Nanobody mutations against a Kaistella carnis peroxiredoxin

The target was a peroxiredoxin family protein from Kaistella carnis: MSCKIILKNAAISALIFGSSWCSACPEELLQISGLYSKWKEQGVEVVFVSLDTDAEVFKKFVDRFPFISISDYKKWESPAVKNYHIFETPTIFLLDKNRKIILRPNDAKQLDSWIDFYLIKGNQ

The starting nanobody, numbered sequentially along its chain, was: EVQLLESGGGLVQPGGSLRLSCAASGRISDAAQMAWFRQAPGKERELVSEIYYRGGTRYADSVKGRFTISRDNSKNTLYLQMNSLKPEDTAVYYCNALYREGGRFVNYWGQGTLVTVSS

Predicted starting complex, target first:
């Protein structure tokens, strides 16, 4: 079976929590956007989880970003926000192929460095 | 296990310079990241500078232009060159290294070296 042969999960994922009303989030997400093309080619997934509560505000905000962006419009009541214990935005996680948190980068620059290390050293 | 040992701390007058060293027992070329932190009396430990796996660096705003992080992989040593020292730089300085071991990321810390900037 083709699926059993391989679900190639050599890639890692960046999970970012933020919002349009978070003052630091636009710049951080733009920095991540600038790195996304490279990461995508390396098999890295990026998901932005927004705490926005208005669908039109959310849509307009994320239209500028190339990565997957989602919101359940529940702000701090979102199950994802509660499950990941989000107390501030932006919050960035680096996840392994099994969606386990392996690192918590402080910004896009640290995230990029740790992705690079993981792809070279961590998969071996 | 990696052991980190800082040296080079001491008493220096404002405007002076010091170079901190951190000797590592393991290969620092294998570290995901190395860093210097500091903790002043009555304050929380704070990041001073970090150096990434491929050599990129980052500095706290309070030290930009005055401090330089570097490493010598052949000597397994991390450095912090501190110039134009101010009384506000008085703190215990800690070496930190992040490694990937057995499928996990592990932080190692030195015991620290005291830097005092005083007239």
């Amino acid at each position: 079976m083709s699926c059993k042969i391989i679900l190639k999960n050599a890639a890692i994922s960046a999970l970012i929590f933020g919002s349009s009303w978070c003052s630091a989030c636009p710049e951080e997400l733009l920095q991540i956007s600038g790195l996304y093309s490279k990461w995508k080619e390396q098999g890295v997934e990026v998901v932005f989880v927004s705490l926005d509560t208005d669908a039109e505000v959310f849509k307009k905000f994320v239209d500028r970003f190339p990565f997957i962006s989602i919101s359940d419009y529940k702000k701090w009541e979102s199950p994802a926000v509660k499950n990941y214990h989000i107390f501030e935005t932006p919050t960035i996680f680096l996840l392994d192929k099994n969606r386990k948190i392996i690192l918590r980068p402080n910004d896009a620059k640290q995230l990029d460095s740790w992705i690079d290390f993981y792809l070279i050293k961590g998969n071996q | 296990e990696v052991q980190l040992l800082e040296s080079g701390g001491g008493l220096v007058q404002p405007g002076g310079s010091l170079r901190l060293s951190c000797a590592a027992s393991g290969r620092i070329s294998d570290a995901a990241q190395m860093a210097w932190f500091r903790q002043a009396p009555g304050k929380e430990r704070e990041l001073v500078s970090e150096i990434y796996y491929r050599g990129g660096t980052r500095y706290a705003d309070s030290v930009k232009g005055r401090f330089t992080i570097s490493r010598d992989n052949s000597k397994n040593t991390l450095y912090l060159q501190m110039n134009s020292l101010k009384p506000e730089d008085t703190a215990v300085y800690y070496c930190n290294a992040l490694y990937r071991e057995g499928g996990r990321f592990v932080n190692y810390w030195g015991q620290g070296t005291l830097v005092t900037v005083s007239s």

All structures and binding outcomes here were computed, and none was checked by experiment.

1. The first design put histidine in place of Arg54, a CDR2 residue that lay against the target's Asp116 and formed a salt bridge with it. Predicted affinity decreased. No reliable binding pose emerged, possibly because a shorter, mostly neutral histidine could not replace the charge pair.

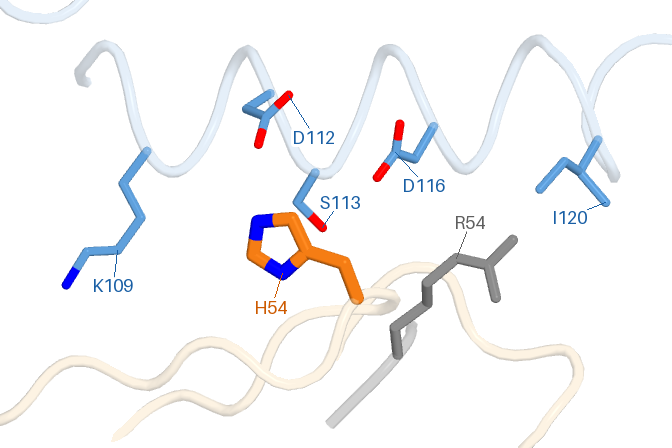
Histidine in place of Arg54 near target Ser113 and Asp116, with the old side chain gray, the new one orange and target residues blue. The close-ups each come from a single predicted structure, whose polar contacts are dashed; the text counts only contacts that most of the models share.

2. Arginine went in place of Tyr52, whose ring in CDR2 rested on the target's Lys109 and Ser113. This lowered predicted affinity, and the complex could not be modelled with confidence. Losing the ring while adding positive charge beside a lysine may have been unfavorable.

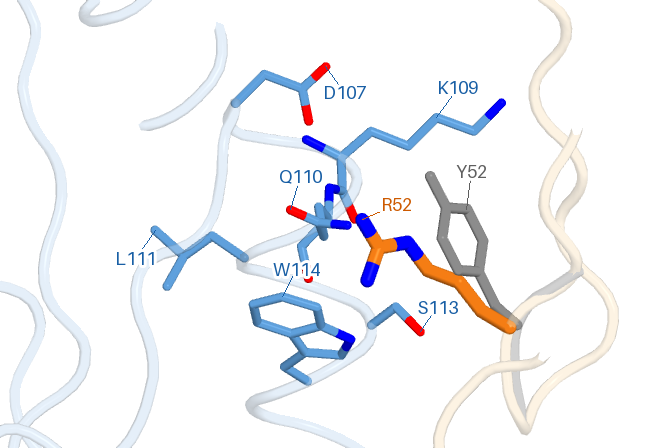
Arginine in place of Tyr52, overlaid on the parent's pose near target Lys109 and Ser113.

3. This design combined leucine in place of Tyr52 with tyrosine in place of Arg54, changing the partners of target Lys109, Ser113 and Asp116. Predicted affinity fell, and the binding pose was uncertain. Either the missing ring at 52 or the missing charge at 54 could have been responsible.

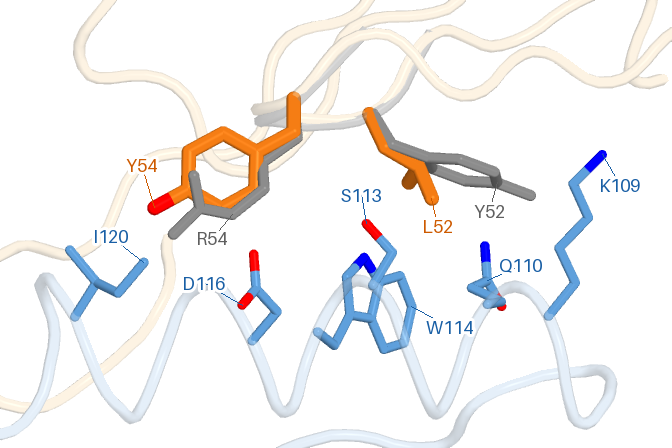
Leucine in place of Tyr52 and tyrosine in place of Arg54, overlaid on the parent's pose near target Lys109 and Asp116.

4. Serine was tried in place of Arg54, the salt-bridge partner of target Asp116. The result was a decrease in predicted affinity, with no dependable pose. Like histidine and tyrosine, serine lacked a long, positively charged side chain, which suggested that the aspartate favored one.

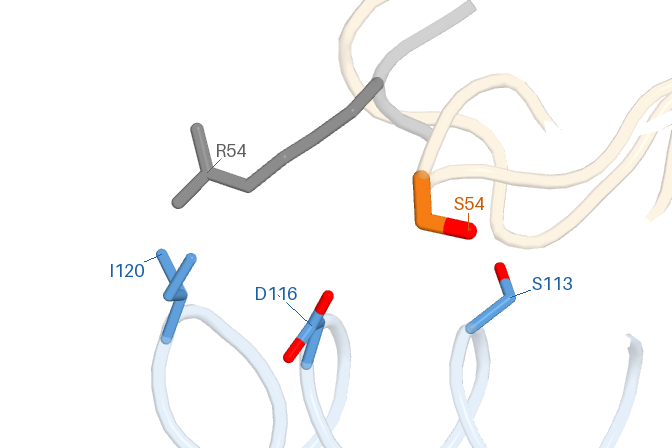
Serine in place of Arg54, beside target Ser113, Asp116 and Ile120.

5. CDR1 received isoleucine in place of Asp30, which formed a salt bridge with target Lys121, and histidine in place of Ala32, which sat against target Phe117. Predicted affinity decreased, so the starting nanobody remained the parent sequence. Without a trustworthy pose, crowding at 32 and the lost charge at 30 were only possible explanations.

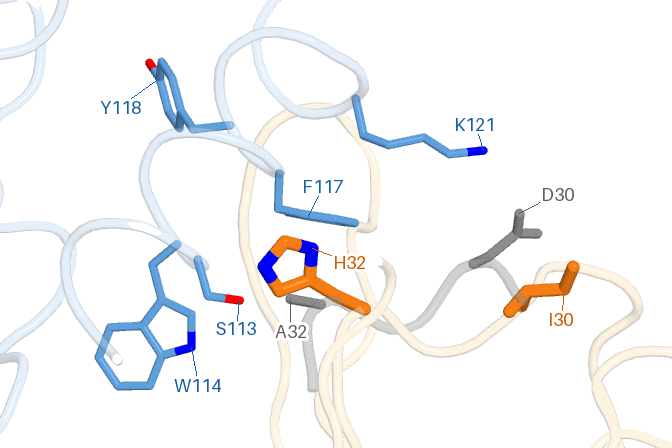
Isoleucine in place of Asp30 and histidine in place of Ala32, overlaid on the parent's pose near target Phe117 and Lys121.

6. The mutations were asparagine in place of Gln33 in CDR1 and phenylalanine in place of Tyr53 in CDR2. The glutamine had hydrogen-bonded to target Gln110 and Trp114 and leaned on the latter, while the tyrosine covered target Phe117, Ile120 and Lys121. Predicted affinity increased greatly, and this became the parent sequence. Asn33 stayed against the tryptophan without either hydrogen bond, and Phe53 kept the tyrosine's contacts. A shorter amide or a less polar ring may have suited this largely hydrophobic helix face, but their effects were not separated.

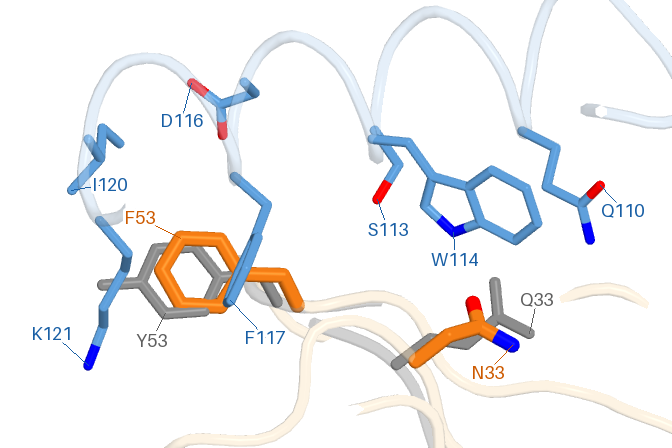
Asparagine in place of Gln33 and phenylalanine in place of Tyr53, with target Gln110, Trp114, Phe117 and Ile120.

7. Phenylalanine went in place of Ala31 in CDR1, which grazed target Phe117, and lysine in place of Phe105 in CDR3, which nestled among target Ile102, Leu103, Phe117 and Tyr118. A large decrease in predicted affinity followed, and no convincing complex formed in the model. Putting a charge into that hydrophobic patch was a likely cause, although the bulk at 31 could also have contributed.

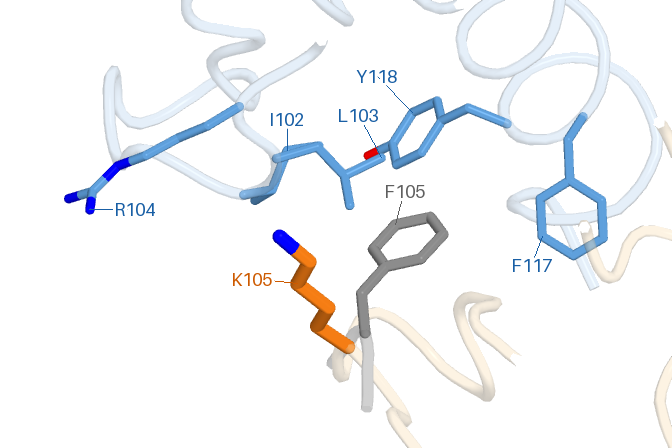
Lysine in place of Phe105, overlaid on the parent's pose near target Ile102, Leu103, Phe117 and Tyr118.

8. This design had tryptophan in place of Phe53, which contacted target Phe117, Ile120 and Lys121, and asparagine in place of Arg58, the CDR2 salt-bridge partner of target Asp107. Predicted affinity increased, and both mutations were carried forward. Trp53 kept those contacts and also reached target Asp116, while Asn58 only brushed the target's Asp107. The larger ring plausibly covered the helix better, though neither mutation was tested alone.

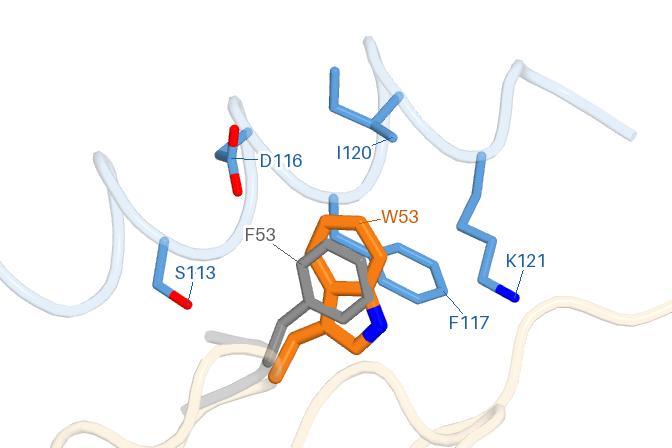
Tryptophan in place of Phe53, against target Asp116, Phe117, Ile120 and Lys121.

9. Leucine was put in place of Arg100 in CDR3. In the parent sequence, the arginine lay along target Phe117, Tyr118, Asn123 and Gln124 and hydrogen-bonded to the backbone of target Gly122 and Asn123. Predicted affinity rose, making this the new parent sequence. Leu100 settled against target Phe117 and Lys121, and the binder's Asp30 lost its salt bridge to that lysine. Compact hydrophobic contact with the helix apparently outweighed polar bonds to a probably flexible chain end.

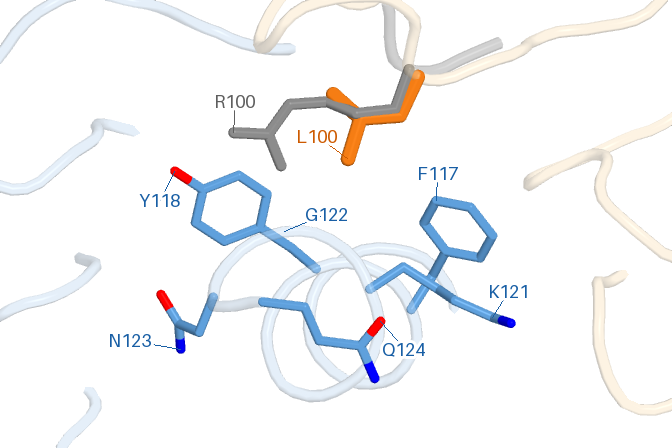
Leucine in place of Arg100, near target Phe117, Tyr118, Lys121 and Asn123.

10. Serine went in place of Glu50, a CDR2 residue hydrogen-bonded to target Gln110. Predicted affinity dropped sharply. Ser50 made no lasting contact with the target, and the binder's Asn33 lost its packing against target Trp114. Serine was probably too short to reach, and the missing link may have loosened the neighboring interface.

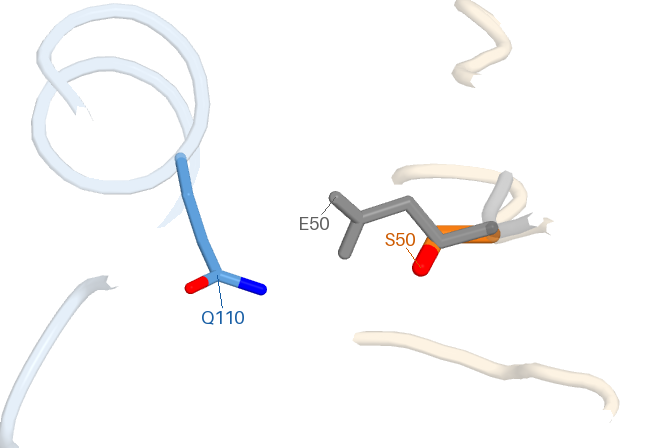
Serine in place of Glu50, with target Gln110.

11. This design paired methionine in place of Ala31, which skimmed target Phe117, with glutamine in place of Glu50, the hydrogen-bond partner of target Gln110. There was a large decrease in predicted affinity. Met31 remained marginal and Gln50 kept the hydrogen bond, but the pose shifted and the binder's Phe105 lost contact with target Ile102. Together with the serine result, this hinted that the charge at 50 mattered, although methionine could not be excluded as the cause.

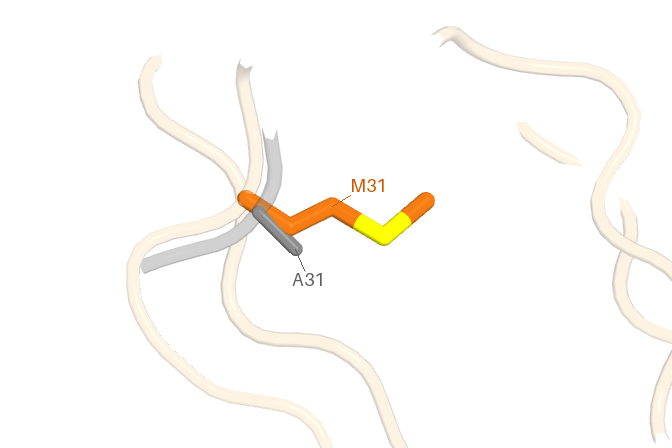
Methionine in place of Ala31, with no target residue near enough to be drawn.

12. CDR2 received phenylalanine in place of Trp53, which spanned target Asp116, Phe117, Ile120 and Lys121, and serine in place of Gly56, which had no stable target contact. Predicted affinity decreased. Phe53 no longer reached the lysine and Ser56 found no steady partner, although the binder's Thr57 gained a backbone hydrogen bond to target Lys109. The smaller ring or the loss of glycine's flexibility may have been the cost.

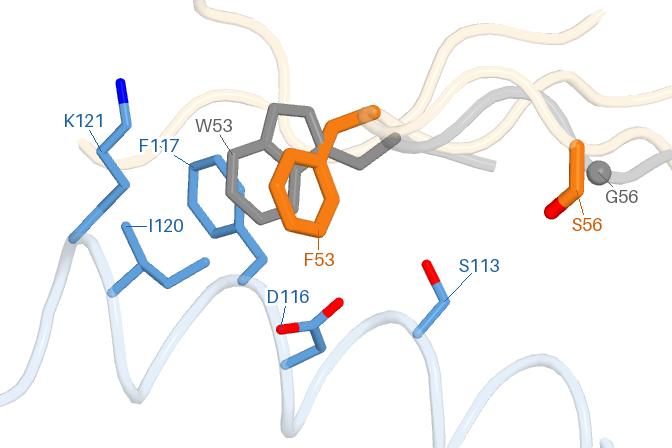
Phenylalanine in place of Trp53 and serine in place of Gly56, with target Asp116, Phe117, Ile120 and Lys121.

13. Glutamate was tried in place of Tyr52, along with glutamine in place of Trp53. Between them, the two rings had lined the target helix from Lys109 to Lys121. Predicted affinity fell steeply, and the nanobody could not be placed reliably. Flexible polar side chains presumably could not supply the same broad packing surface.

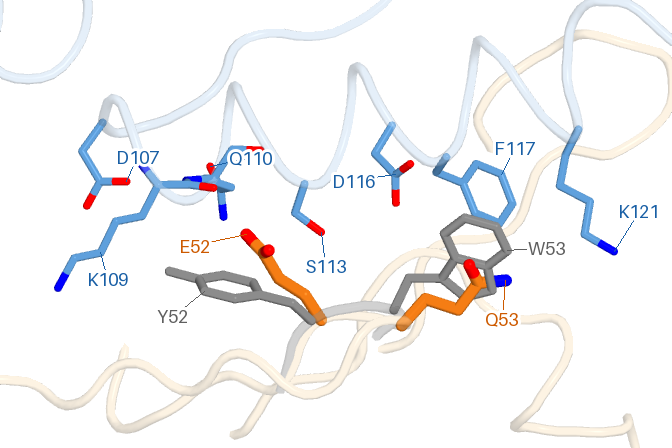
Glutamate in place of Tyr52 and glutamine in place of Trp53, overlaid on the parent's pose near target Lys109, Ser113 and Phe117.

14. This design carried glutamine in place of Asn33, which rested on target Trp114, and phenylalanine in place of Trp53, which covered target Asp116, Phe117, Ile120 and Lys121. Predicted affinity went down. Gln33 regained hydrogen bonds to target Gln110 and Trp114, while Phe53 again missed the lysine. The parallel with design 12 pointed toward tryptophan at 53, and the extra hydrogen bonds did not produce a net gain.

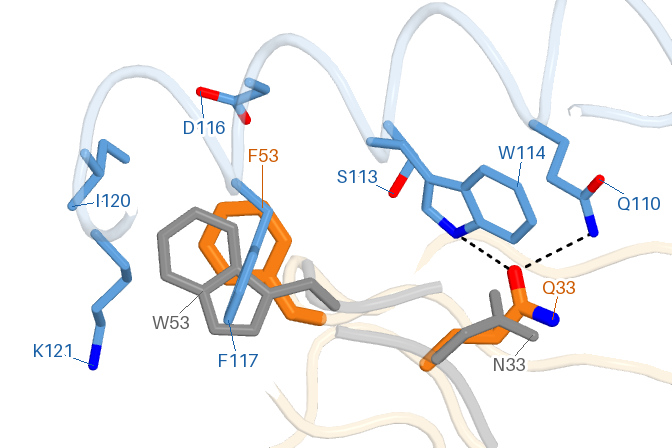
Glutamine in place of Asn33 and phenylalanine in place of Trp53, with target Gln110, Trp114 and Lys121.

15. Leucine went in place of Asp30, by then only lightly touching target Phe117, and aspartate in place of Asn33, the neighbor of target Trp114. The design showed a large decrease in predicted affinity. Leu30 merely grazed target Phe117 and Lys121, as Asp33 did target Gln110 and Trp114. Elsewhere, the binder's Trp53 and Thr57 gained hydrogen bonds to target Asp116 and Lys109, respectively, and its Leu100 reached target Tyr118. The contacts alone therefore explained little, but partly burying a charge at 33 may have been costly.

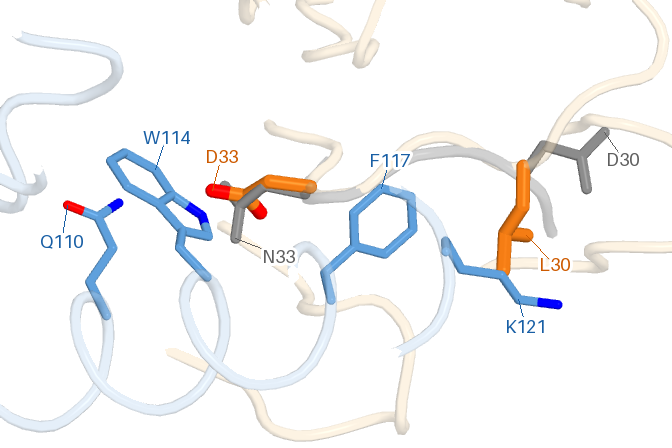
Leucine in place of Asp30 and aspartate in place of Asn33, with target Gln110, Trp114, Phe117 and Lys121.

16. The mutations were tyrosine in place of Asn33, which lay against target Trp114, and threonine in place of Tyr52, which met target Lys109 and Ser113. Predicted affinity decreased greatly, leaving no credible pose. Crowding at 33, lost ring packing at 52, or both could have accounted for it.

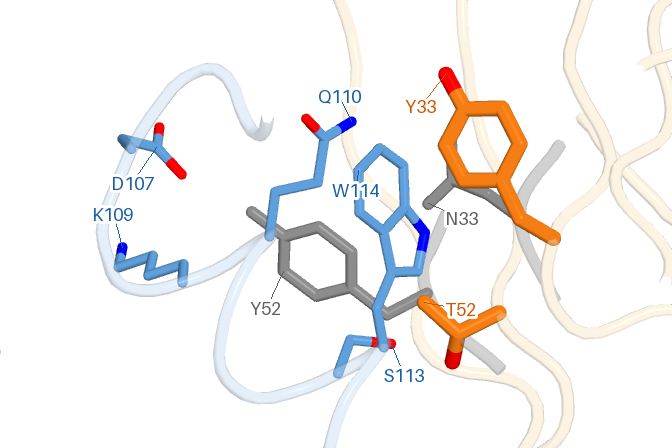
Tyrosine in place of Asn33 and threonine in place of Tyr52, with target Lys109, Ser113 and Trp114.

17. Glutamine was put in place of Trp53, on the target helix around Phe117 and Ile120, and isoleucine in place of Phe105, among target Ile102, Leu103, Phe117 and Tyr118. A steep decrease in predicted affinity resulted, and the pose was unresolved. One or both sites likely needed an aromatic ring.

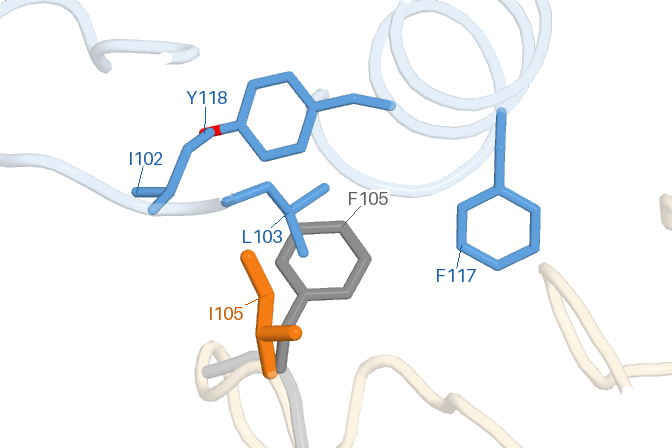
Isoleucine in place of Phe105, overlaid on the parent's pose near target Ile102, Leu103, Phe117 and Tyr118.

The best overall was design 9, which differed from the start by Asn33, Trp53, Asn58 and Leu100. Its interface was confidently modelled, and its predicted affinity was far above that of the starting nanobody. Its sequence was: EVQLLESGGGLVQPGGSLRLSCAASGRISDAANMAWFRQAPGKERELVSEIYWRGGTNYADSVKGRFTISRDNSKNTLYLQMNSLKPEDTAVYYCNALYLEGGRFVNYWGQGTLVTVSS

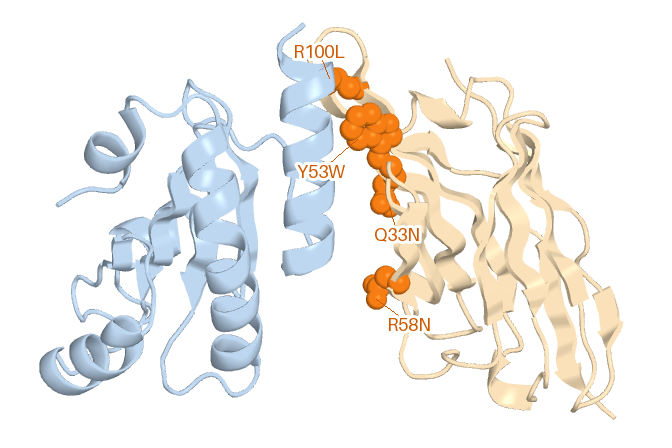
The whole final complex, with the target pale blue, the binder pale orange and side chains that differ from the start as orange spheres.

The predictions favored a binder that covered the target helix from Lys109 to Lys121, and the adjoining loop at Ile102 and Leu103, with aromatic and aliphatic side chains. On the binder, that meant rings at Tyr52, Trp53 and Phe105, with leucine at 100. The binder's Leu98, never mutated, lay against target Leu103 and Trp114. Small, uncharged Ala32 and Asn33 on the binder fitted against target Phe117 and Trp114, respectively.

The favored polar anchors were the binder's Glu50, facing target Gln110, and its Arg54, paired with target Asp116. The salt bridges from binder positions 30 and 58, by contrast, were lost in designs whose predicted affinity increased. The predictions argued against removing either anchor and, mostly on the evidence of paired mutations, against replacing the rings, adding bulk at binder positions 31 to 33, or placing charge at 33 or 105.